# Shaping a nanobody against SsgA

The target is the sporulation and cell division protein SsgA: MHEVIAHGVPAALVALGAPEVEACLEYRVDDPYAVSMAFGAGCALGGSSVAWVFARKLLVDGVTTSAGLGDVRVRPYDPEQTVIEFWVDGACAVLLLRTEDIRAFLSATYRAVPLGSEWRRISWDEVLARLTEGQH

The starting binder is a 119-residue nanobody: EVQLVESGGGLVQPGGSLRLSCAASGRTFSIYAMGWFRQAPGQEREFVALIYWDDGDTDYSDSAKGRFTISRDNAKNTVYLQMNSLKPEDTGVYFCAALVFSRGLNYYWGQGTQVTVSS

Computed backbone of the complex, before any changes:
Amino acid sequence: MHEVIAHGVPAALVALGAPEVEACLEYRVDDPYAVSMAFGAGCALGGSSVAWVFARKLLVDGVTTSAGLGDVRVRPYDPEQTVIEFWVDGACAVLLLRTEDIRAFLSATYRAVPLGSEWRRISWDEVLARLTEGQH
Amino acid sequence: EVQLVESGGGLVQPGGSLRLSCAASGRTFSIYAMGWFRQAPGQEREFVALIYWDDGDTDYSDSAKGRFTISRDNAKNTVYLQMNSLKPEDTGVYFCAALVFSRGLNYYWGQGTQVTVSS
């Protein structure tokens, strides 16, 4: 059984009026270095919309100090909120989440797969088999 | 699209040392982590060590802890594995890997370098 940890949390989309939307954070124990996030219309049970996939470590670091230089950047906003930025072709979506909600999600992922032990959850033969079948 | 080239393998006696190198080229700006994996004949490929490209944090397998040290030179896009106190059970092909986030997590692999520990 492949354990999945999923939290729906409120977020403010930094736009006109900063409307509240739902953000969906997901962690899969069989992909233990990654988290994914979707928001707004894309945040549905079993969602089929675009999700952003990025390092769990980025989220861990970003709640205390600015982290990330690429398409996903995370930084503290104030004592209670964290900013996540998603960049595409020079455009940016900016979300504010409560830091406590991020920490609760991360804590749930740590109980399943502690930081530094991610390698124990991966079947490297399965990863290699897929690469060998498709290309070299 | 990352290409990896390993070097430094060879034949060594038990208790000896070797230093492996792996140079990355191509789209290296998105590397999340680099590491080393090994495979003995008839065995599954197993994790040895990983270094996170940003901050230099490291993870080691139980068999590598205390004997192996992974390090990096970000300017050269190169990762190193210093292997000390080598044992016959360390024998195998050592593969360099790069972990890259693009559309999900992607693994890029080198061709491998042989390490043989025997008297």
């Amino acid at each position: 059984m492949h354990e999945v940890i999923a939290h729906g949390v409120p977020a403010a989309l930094v736009a006109l009026g900063a409307p509240e939307v739902e953000a969906c954070l997901e962690y899969r124990v069989d992909d233990p270095y990654a988290v994914s996030m979707a928001f707004g219309a894309g945040c549905a049970l079993g969602g089929s919309s675009v999700a952003w996939v990025f390092a769990r470590k980025l989220l861990v670091d970003g709640v205390t100090t600015s982290a990330g230089l690429g398409d996903v950047r995370v930084r503290p906003y104030d004592p209670e909120q964290t900013v996540i930025e998603f960049w595409v072709d020079g455009a940016c979506a900016v979300l504010l989440l409560r830091t406590e909600d991020i920490r609760a999600f991360l804590s749930a992922t740590y109980r399943a797969v502690p930081l530094g032990s991610e390698w124990r959850r991966i079947s490297w033969d399965e990863v290699l088999a897929r690469l060998t079948e498709g290309q070299h | 699209e990352v290409q990896l080239v390993e070097s430094g393998g060879g034949l060594v006696q038990p208790g000896g040392s070797l230093r492996l190198s792996c140079a990355a080229s191509g789209r290296t700006f998105s590397i999340y982590a680099m590491g080393w994996f090994r495979q003995a004949p008839g065995q599954e490929r197993e994790f040895v060590a990983l270094i996170y490209w940003d901050d230099g944090d490291t993870d080691y397998s139980d068999s590598a802890k205390g004997r192996f040290t992974i390090s990096r030179d970000n300017a050269k896009n190169t990762v190193y594995l210093q292997m000390n106190s080598l044992k016959p059970e360390d024998t195998g092909v050592y593969f360099c890997a790069a972990l890259v986030f693009s559309r999900g997590l992607n693994y890029y692999w080198g061709q491998g370098t042989q390490v043989t520990v025997s008297s």

The nanobody starts out across a surface that includes target Y33, a strand at V53 to A55, the positively charged K57, and helices carrying W119 and W124. Numbering is sequential along each chain, not an antibody scheme, and residues belong to the binder unless marked as the target's.

All structures and binding outcomes here are computed, and none is measured in an assay. Each round makes replacements in the current lead, the best design so far.

## The CDR2 and CDR3 contacts

Problem: In round 1, D57 forms a salt bridge with target K57, D59 rests on target G116 near the like-charged E118, and G104 grazes target V53. How do D57V, D59I and G104R together look for predicted binding?

Solution: Very poor; modelled binding deteriorates sharply, and no reliable pose emerges. Losing the salt bridge may contribute, but the three effects cannot be separated.

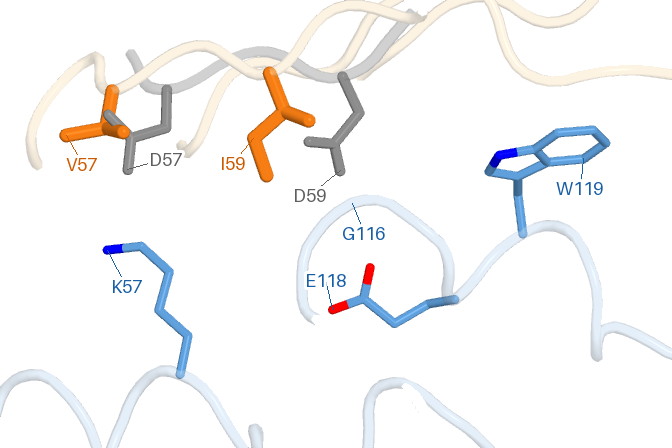
D57V and D59I near target K57, G116, E118 and W119, with old side chains gray, new ones orange and target residues blue. Only one of the repeated predictions is pictured each time, with dashes for its possible hydrogen bonds; the text counts only contacts that most of the models share.

Problem: Round 2 tries G104L where glycine just brushes target V53. Is the variant predicted to bind more or less avidly than the current lead?

Solution: Less avidly, by prediction. Leucine also only brushes target V53, so it may cost the loop glycine's flexibility while adding no useful packing.

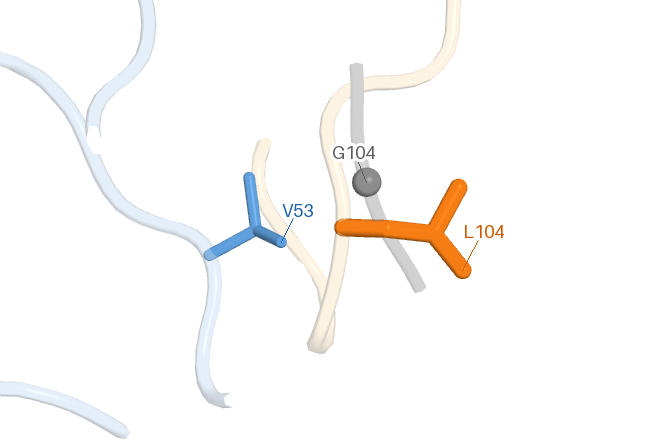
G104L beside target V53.

Problem: L105 packs against target Y33. Is round 3's L105I variant expected to hold the target more tightly?

Solution: Seemingly not; its predicted grip loosens. Isoleucine still meets target Y33, so the contacts alone do not explain the loss.

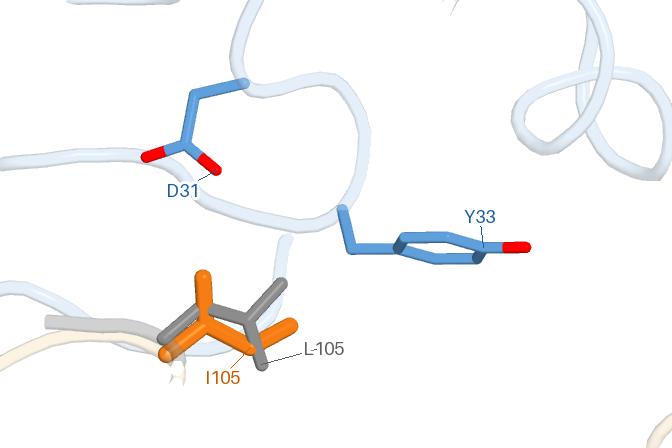
L105I with target D31 and Y33.

Problem: F101 lies against target A34, V53, F54 and A55. Round 4's statement: F101K would impair predicted recognition. True?

Solution: True; modelled recognition is severely impaired, with no dependable pose. A flexible, charged lysine is probably a poor substitute for a broad ring on this nonpolar patch.

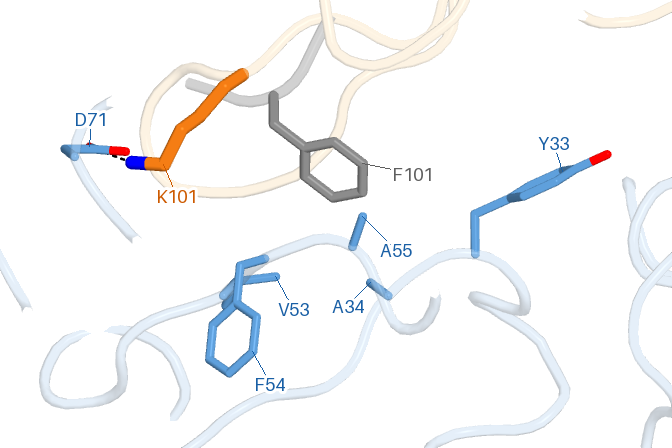
F101K among target Y33, A34, V53, F54 and A55.

Problem: D59 touches target G116 and sits close to the negative charge of target E118. How does round 5's D59T look for predicted binding?

Solution: Poor; computed binding deteriorates. Threonine keeps the contact with target G116 and removes the like-charge pairing, so the contacts leave this result unexplained. Relieving an apparent repulsion does not guarantee a gain.

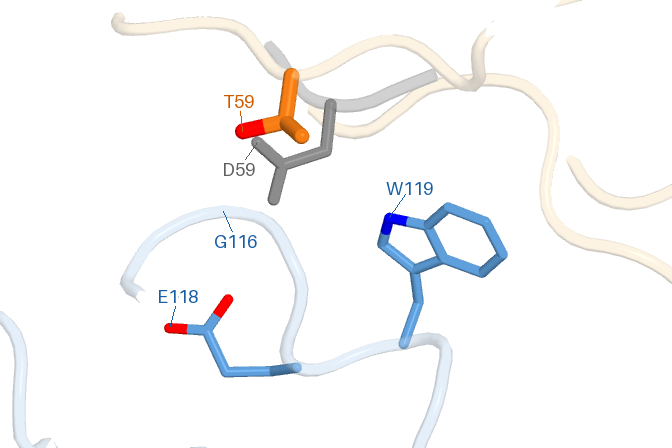
D59T near target G116, E118 and W119.

Problem: L50 leans on target Y33. Is round 6's L50V variant predicted to bind more or less avidly than the current lead?

Solution: Much less avidly in the model, which finds no convincing pose. Valine is one carbon shorter and branches nearer the backbone, so it may fit poorly against the tyrosine ring.

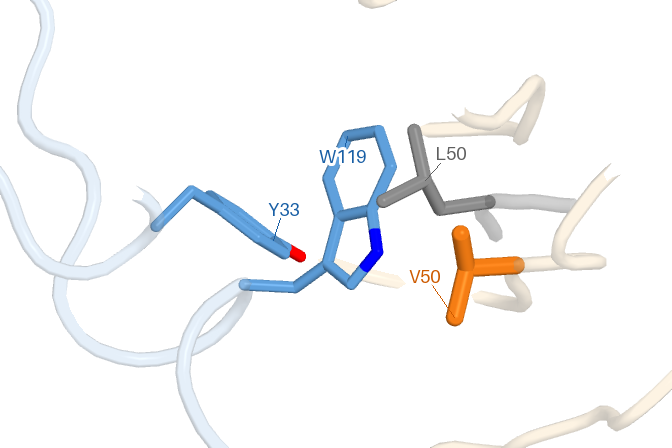
L50V with target Y33 and W119.

## CDR1 and the neighbors of target K57

Problem: In CDR1, Y32 packs against target A55 and K57. Is round 7's Y32F variant expected to hold on more tightly?

Solution: Seemingly yes; predicted binding improves, and Y32F joins the current lead. Phenylalanine keeps those contacts and also reaches target Y33. Dropping the hydroxyl may let the ring settle better among nonpolar groups.

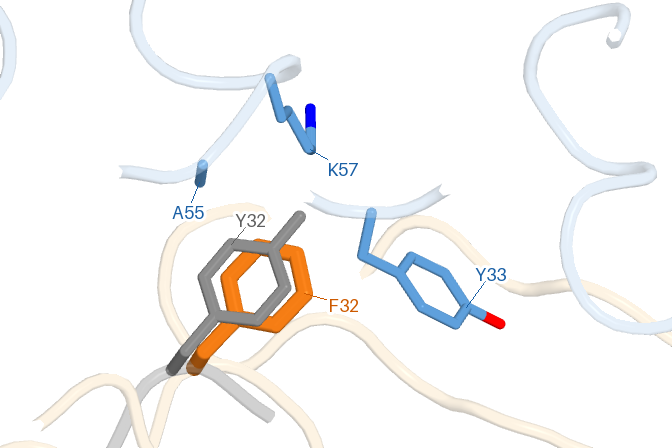
Y32F beside target Y33, A55 and K57.

Problem: Y52 contacts target Y33 and K57, D55 forms a salt bridge with target K57 near the like-charged D61, and N106 grazes target H136. Round 8's statement: Y52R, D55G and N106Y together would impair predicted recognition. True?

Solution: True; computed recognition suffers badly, and no reliable pose is found. Adding a positive charge while removing a negative one beside target K57 could be unfavorable, though no replacement is tested alone.

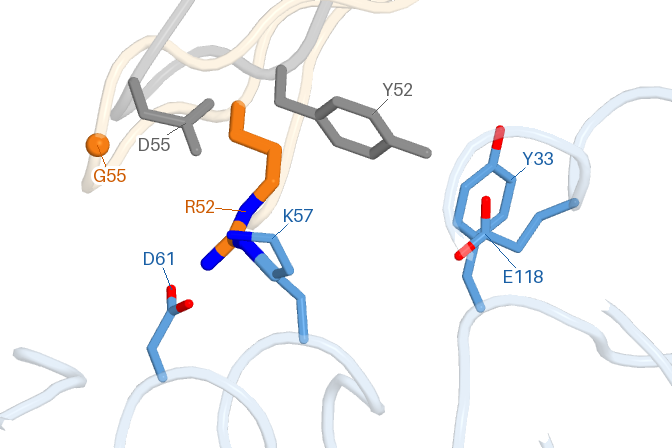
Y52R and D55G near target Y33, K57, D61 and E118.

Problem: F32 touches target Y33, A55 and K57, Y52 touches target Y33 and K57, and Y108 skims target H136. How does round 9's combination of F32Q, Y52M and Y108I look for predicted binding?

Solution: Unremarkable; modelled binding is about the same, and the current lead stays. The pose moves, however. Q32 packs on target F54 and A55 and hydrogen-bonds to the latter's backbone, M52 contacts target K57, and I108 has no lasting contact.

Elsewhere, F29 meets target G70 and forms a backbone-to-backbone hydrogen bond with target D71, while D54 bonds to the backbone of target G68. F101 leaves target A34, F54 and A55. The new hydrogen bonds may roughly offset the lost packing.

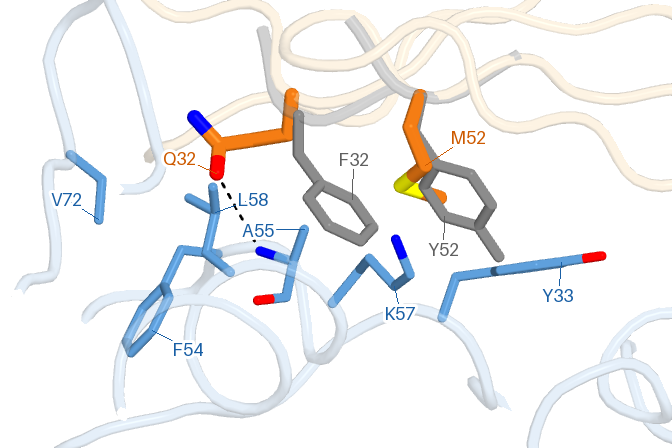
F32Q and Y52M near target Y33, F54, A55 and K57, with the old binder superimposed on the new pose.

Problem: D55 pairs with target K57, N106 skims target H136, and Y107 packs against target W124 and V127. Is round 10's variant, with D55Y, N106Y and Y107E, predicted to bind more or less avidly?

Solution: Far less avidly, by prediction, with no trustworthy pose. Glutamate may be unwelcome beside those nonpolar residues, but the other replacements could share the blame.

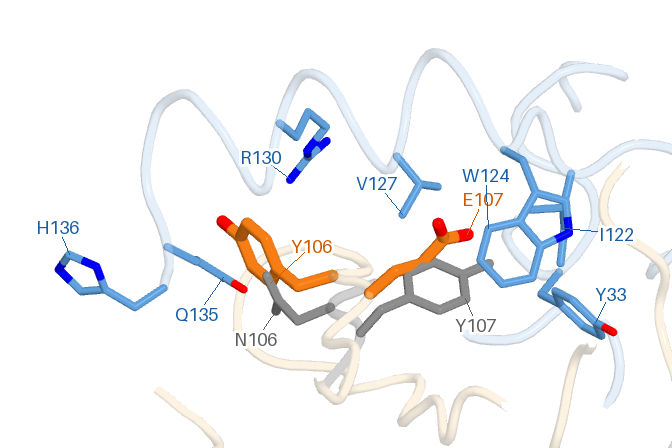
Y107E and N106Y near target W124, V127 and H136.

## The packing around target Y33

Problem: Round 11 revisits L105I, now alongside F32, with the leucine still resting on target Y33. Is this variant expected to grip more tightly?

Solution: Seemingly not; the predicted grip loosens again. I105 keeps its contact with target Y33, but Y52 loses its own. Isoleucine's different branching may unsettle the packing around that ring.

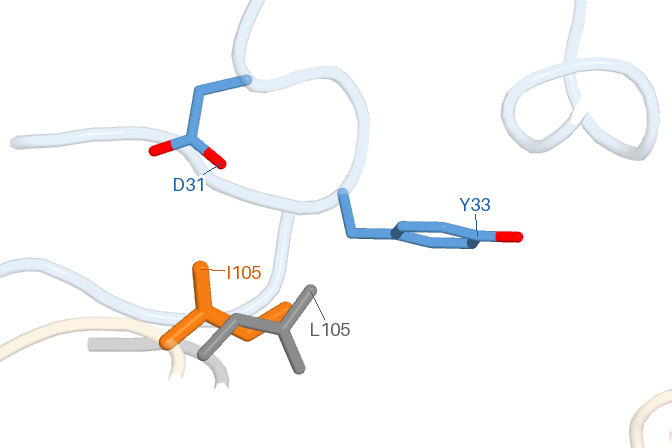
L105I beside target D31 and Y33.

Problem: F101 covers target A34, F54 and A55. Round 12's statement: F101V would impair predicted recognition. True?

Solution: True; modelled recognition falls steeply. Valine only grazes target A55, and Y107 loses target W124. Taken with the lysine result, this suggests that the patch needs a side chain that is both large and nonpolar.

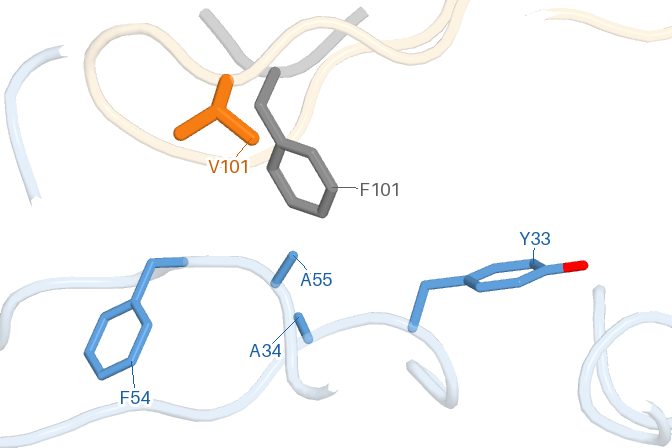
F101V with target Y33, A34, F54 and A55.

Problem: N106 and Y108 lightly touch target H136, while Y107 packs on target W124 and V127. How do round 13's N106F, Y107W and Y108F look for predicted binding?

Solution: Poor; computed binding deteriorates. W107 keeps the tyrosine's partners and adds target Y33, but neither phenylalanine makes a stable contact. F32 gains target L69, and L105 takes over target A34 from F101. The added bulk may rearrange the packing without improving it.

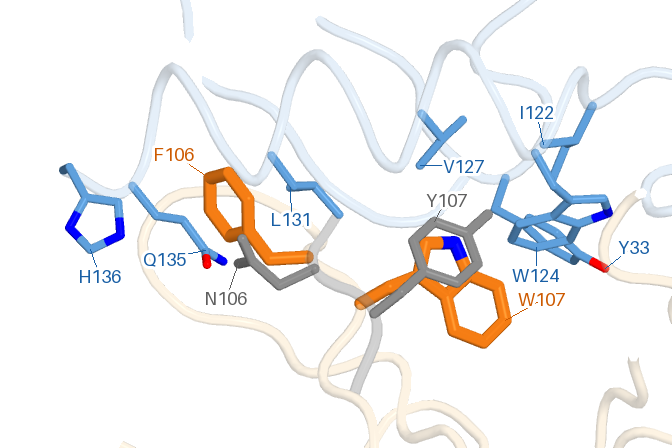
Y107W and N106F near target Y33, W124, V127 and H136.

Problem: Round 14 tries L50I where leucine meets target Y33. Is the variant predicted to bind more or less avidly than the current lead?

Solution: Less avidly in the model, although isoleucine still touches target Y33. Both isoleucine and valine branch next to the backbone, so leucine's shape probably matters here as well as its size.

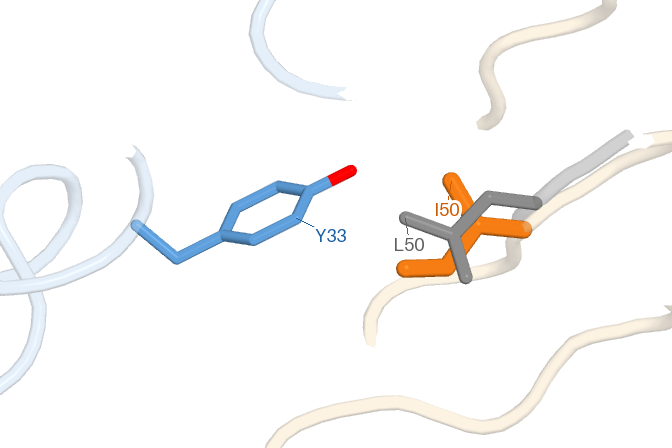
L50I against target Y33.

## CDR3 and the helix carrying target W124

Problem: D55 pairs with target K57 near the like-charged D61, G56 has no lasting contact, and Y107 lies on target W124 and V127. Is round 15's variant, with D55G, G56P and Y107A, expected to hold on more tightly?

Solution: Seemingly yes; predicted binding improves, and all three replacements enter the current lead. G55 and P56 make no stable target contact, and A107 only brushes target V127.

The pose shifts. F47 and L99 gain target W124, while L99 and L105 leave target Y33, with L105 now lying along the helix. F32 loses target K57, and D57 comes near the like-charged target D61. Alanine may make room for this arrangement, and glycine and proline may reshape the CDR2 turn, but none can be credited alone. D55G also appears in round 8, so its companions seem to matter.

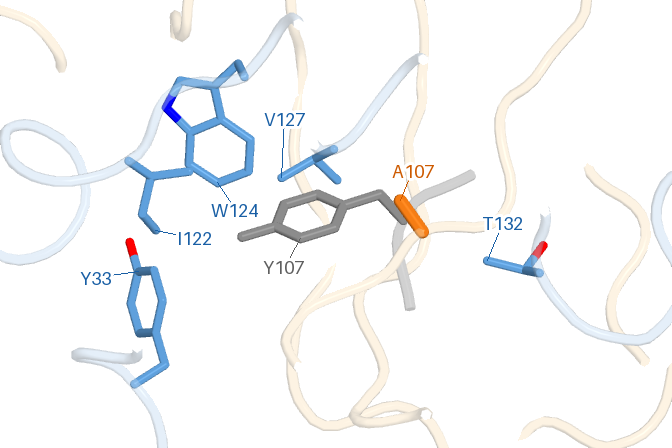
Y107A near target Y33, I122, W124 and V127.

Problem: L105 now packs against target I122, W124 and V127 and makes a backbone hydrogen bond with target R130. Round 16's statement: L105R would impair predicted recognition. True?

Solution: True; computed recognition is heavily impaired. The binder shifts, and arginine packs on target L131 instead. R27 gains a salt bridge with target D71 and R45 reaches target W124, while F32 trades target Y33 for F54 and E44 leaves target D125. A charged group probably cannot fill leucine's nonpolar niche.

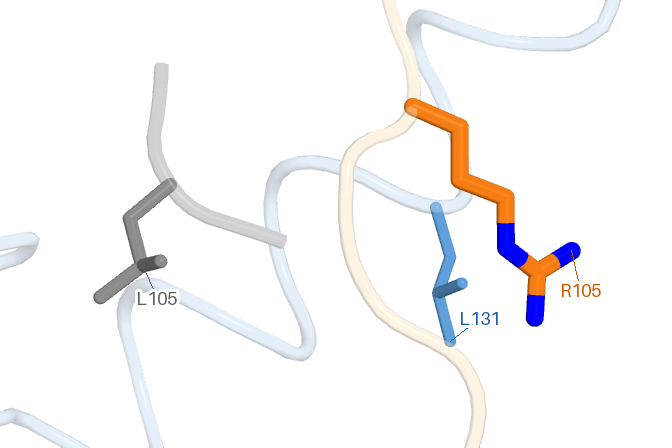
L105R near target L131, with the old binder superimposed on the new pose.

Problem: L99 rests on target W124. How does round 17's L99G look for predicted binding?

Solution: Very poor; modelled binding deteriorates sharply, with no credible pose. Glycine removes the side chain that meets the tryptophan and may also loosen the base of CDR3.

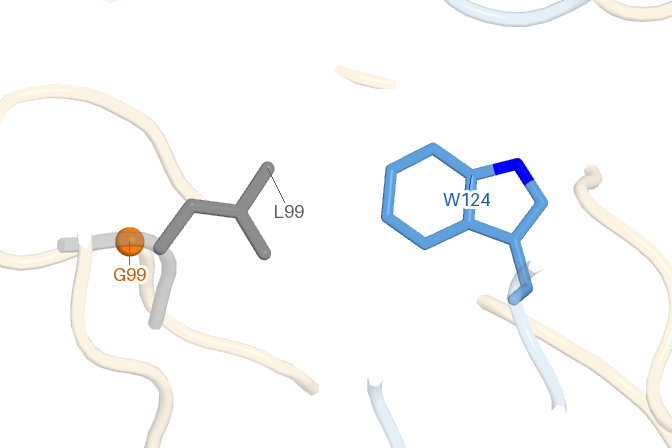
L99G beside target W124, with the variant superimposed on the earlier design's pose.

Problem: Y52 packs on target K57, N106 skims target V127, R130 and L131, and A107 brushes target V127. Is round 18's variant, with Y52L, N106K and A107L, predicted to bind more or less avidly?

Solution: Much less avidly, by prediction, and no reliable pose remains. Lysine near target R130 or renewed bulk at position 107 could interfere, but the cause is not isolated.

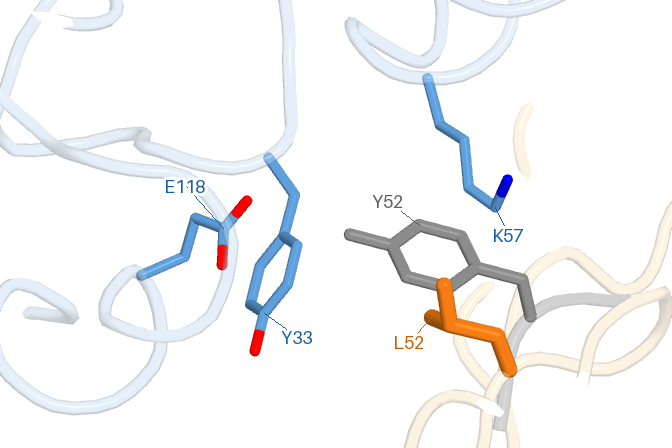
Y52L near target Y33, K57 and E118.

## The whole interface

The best design is the lead from round 15, carrying Y32F, D55G, G56P and Y107A. Its predicted binding is far better than the starting nanobody's, and its interface is modelled with confidence.

Its sequence is: EVQLVESGGGLVQPGGSLRLSCAASGRTFSIFAMGWFRQAPGQEREFVALIYWDGPDTDYSDSAKGRFTISRDNAKNTVYLQMNSLKPEDTGVYFCAALVFSRGLNAYWGQGTQVTVSS

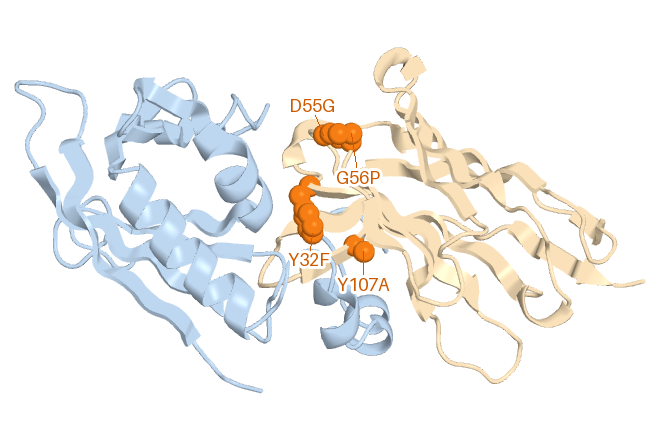
The final complex, with the target pale blue, the binder pale orange and side chains that differ from the start shown as orange spheres.

## What SsgA wants from a binder

The predictions favor nonpolar side chains of particular shapes on two patches. Around target Y33 and the V53 to A55 strand, they favor phenylalanine at 32 and 101 and leucine at 50. Around target W124, they favor leucine at 99 and 105. Framework residues F37, F47 and W109 extend that packing over target W119, W124 and L128, although no round tests them.

At the polar edge, the best model keeps Y52 and D57 against target K57, D59 on target G116, and a salt bridge from D62 to target R120. Of these, only D59 is tested alone, and aspartate beats threonine. G55, P56 and A107 are favored as a set.

The predictions argue against a positive charge at 101 or 105, shrinking 99 or 101, and putting leucine at 104. Even mild swaps, such as isoleucine at 50 or 105 or valine at 50, weaken computed binding. This surface appears to reward a close fit more than added bulk.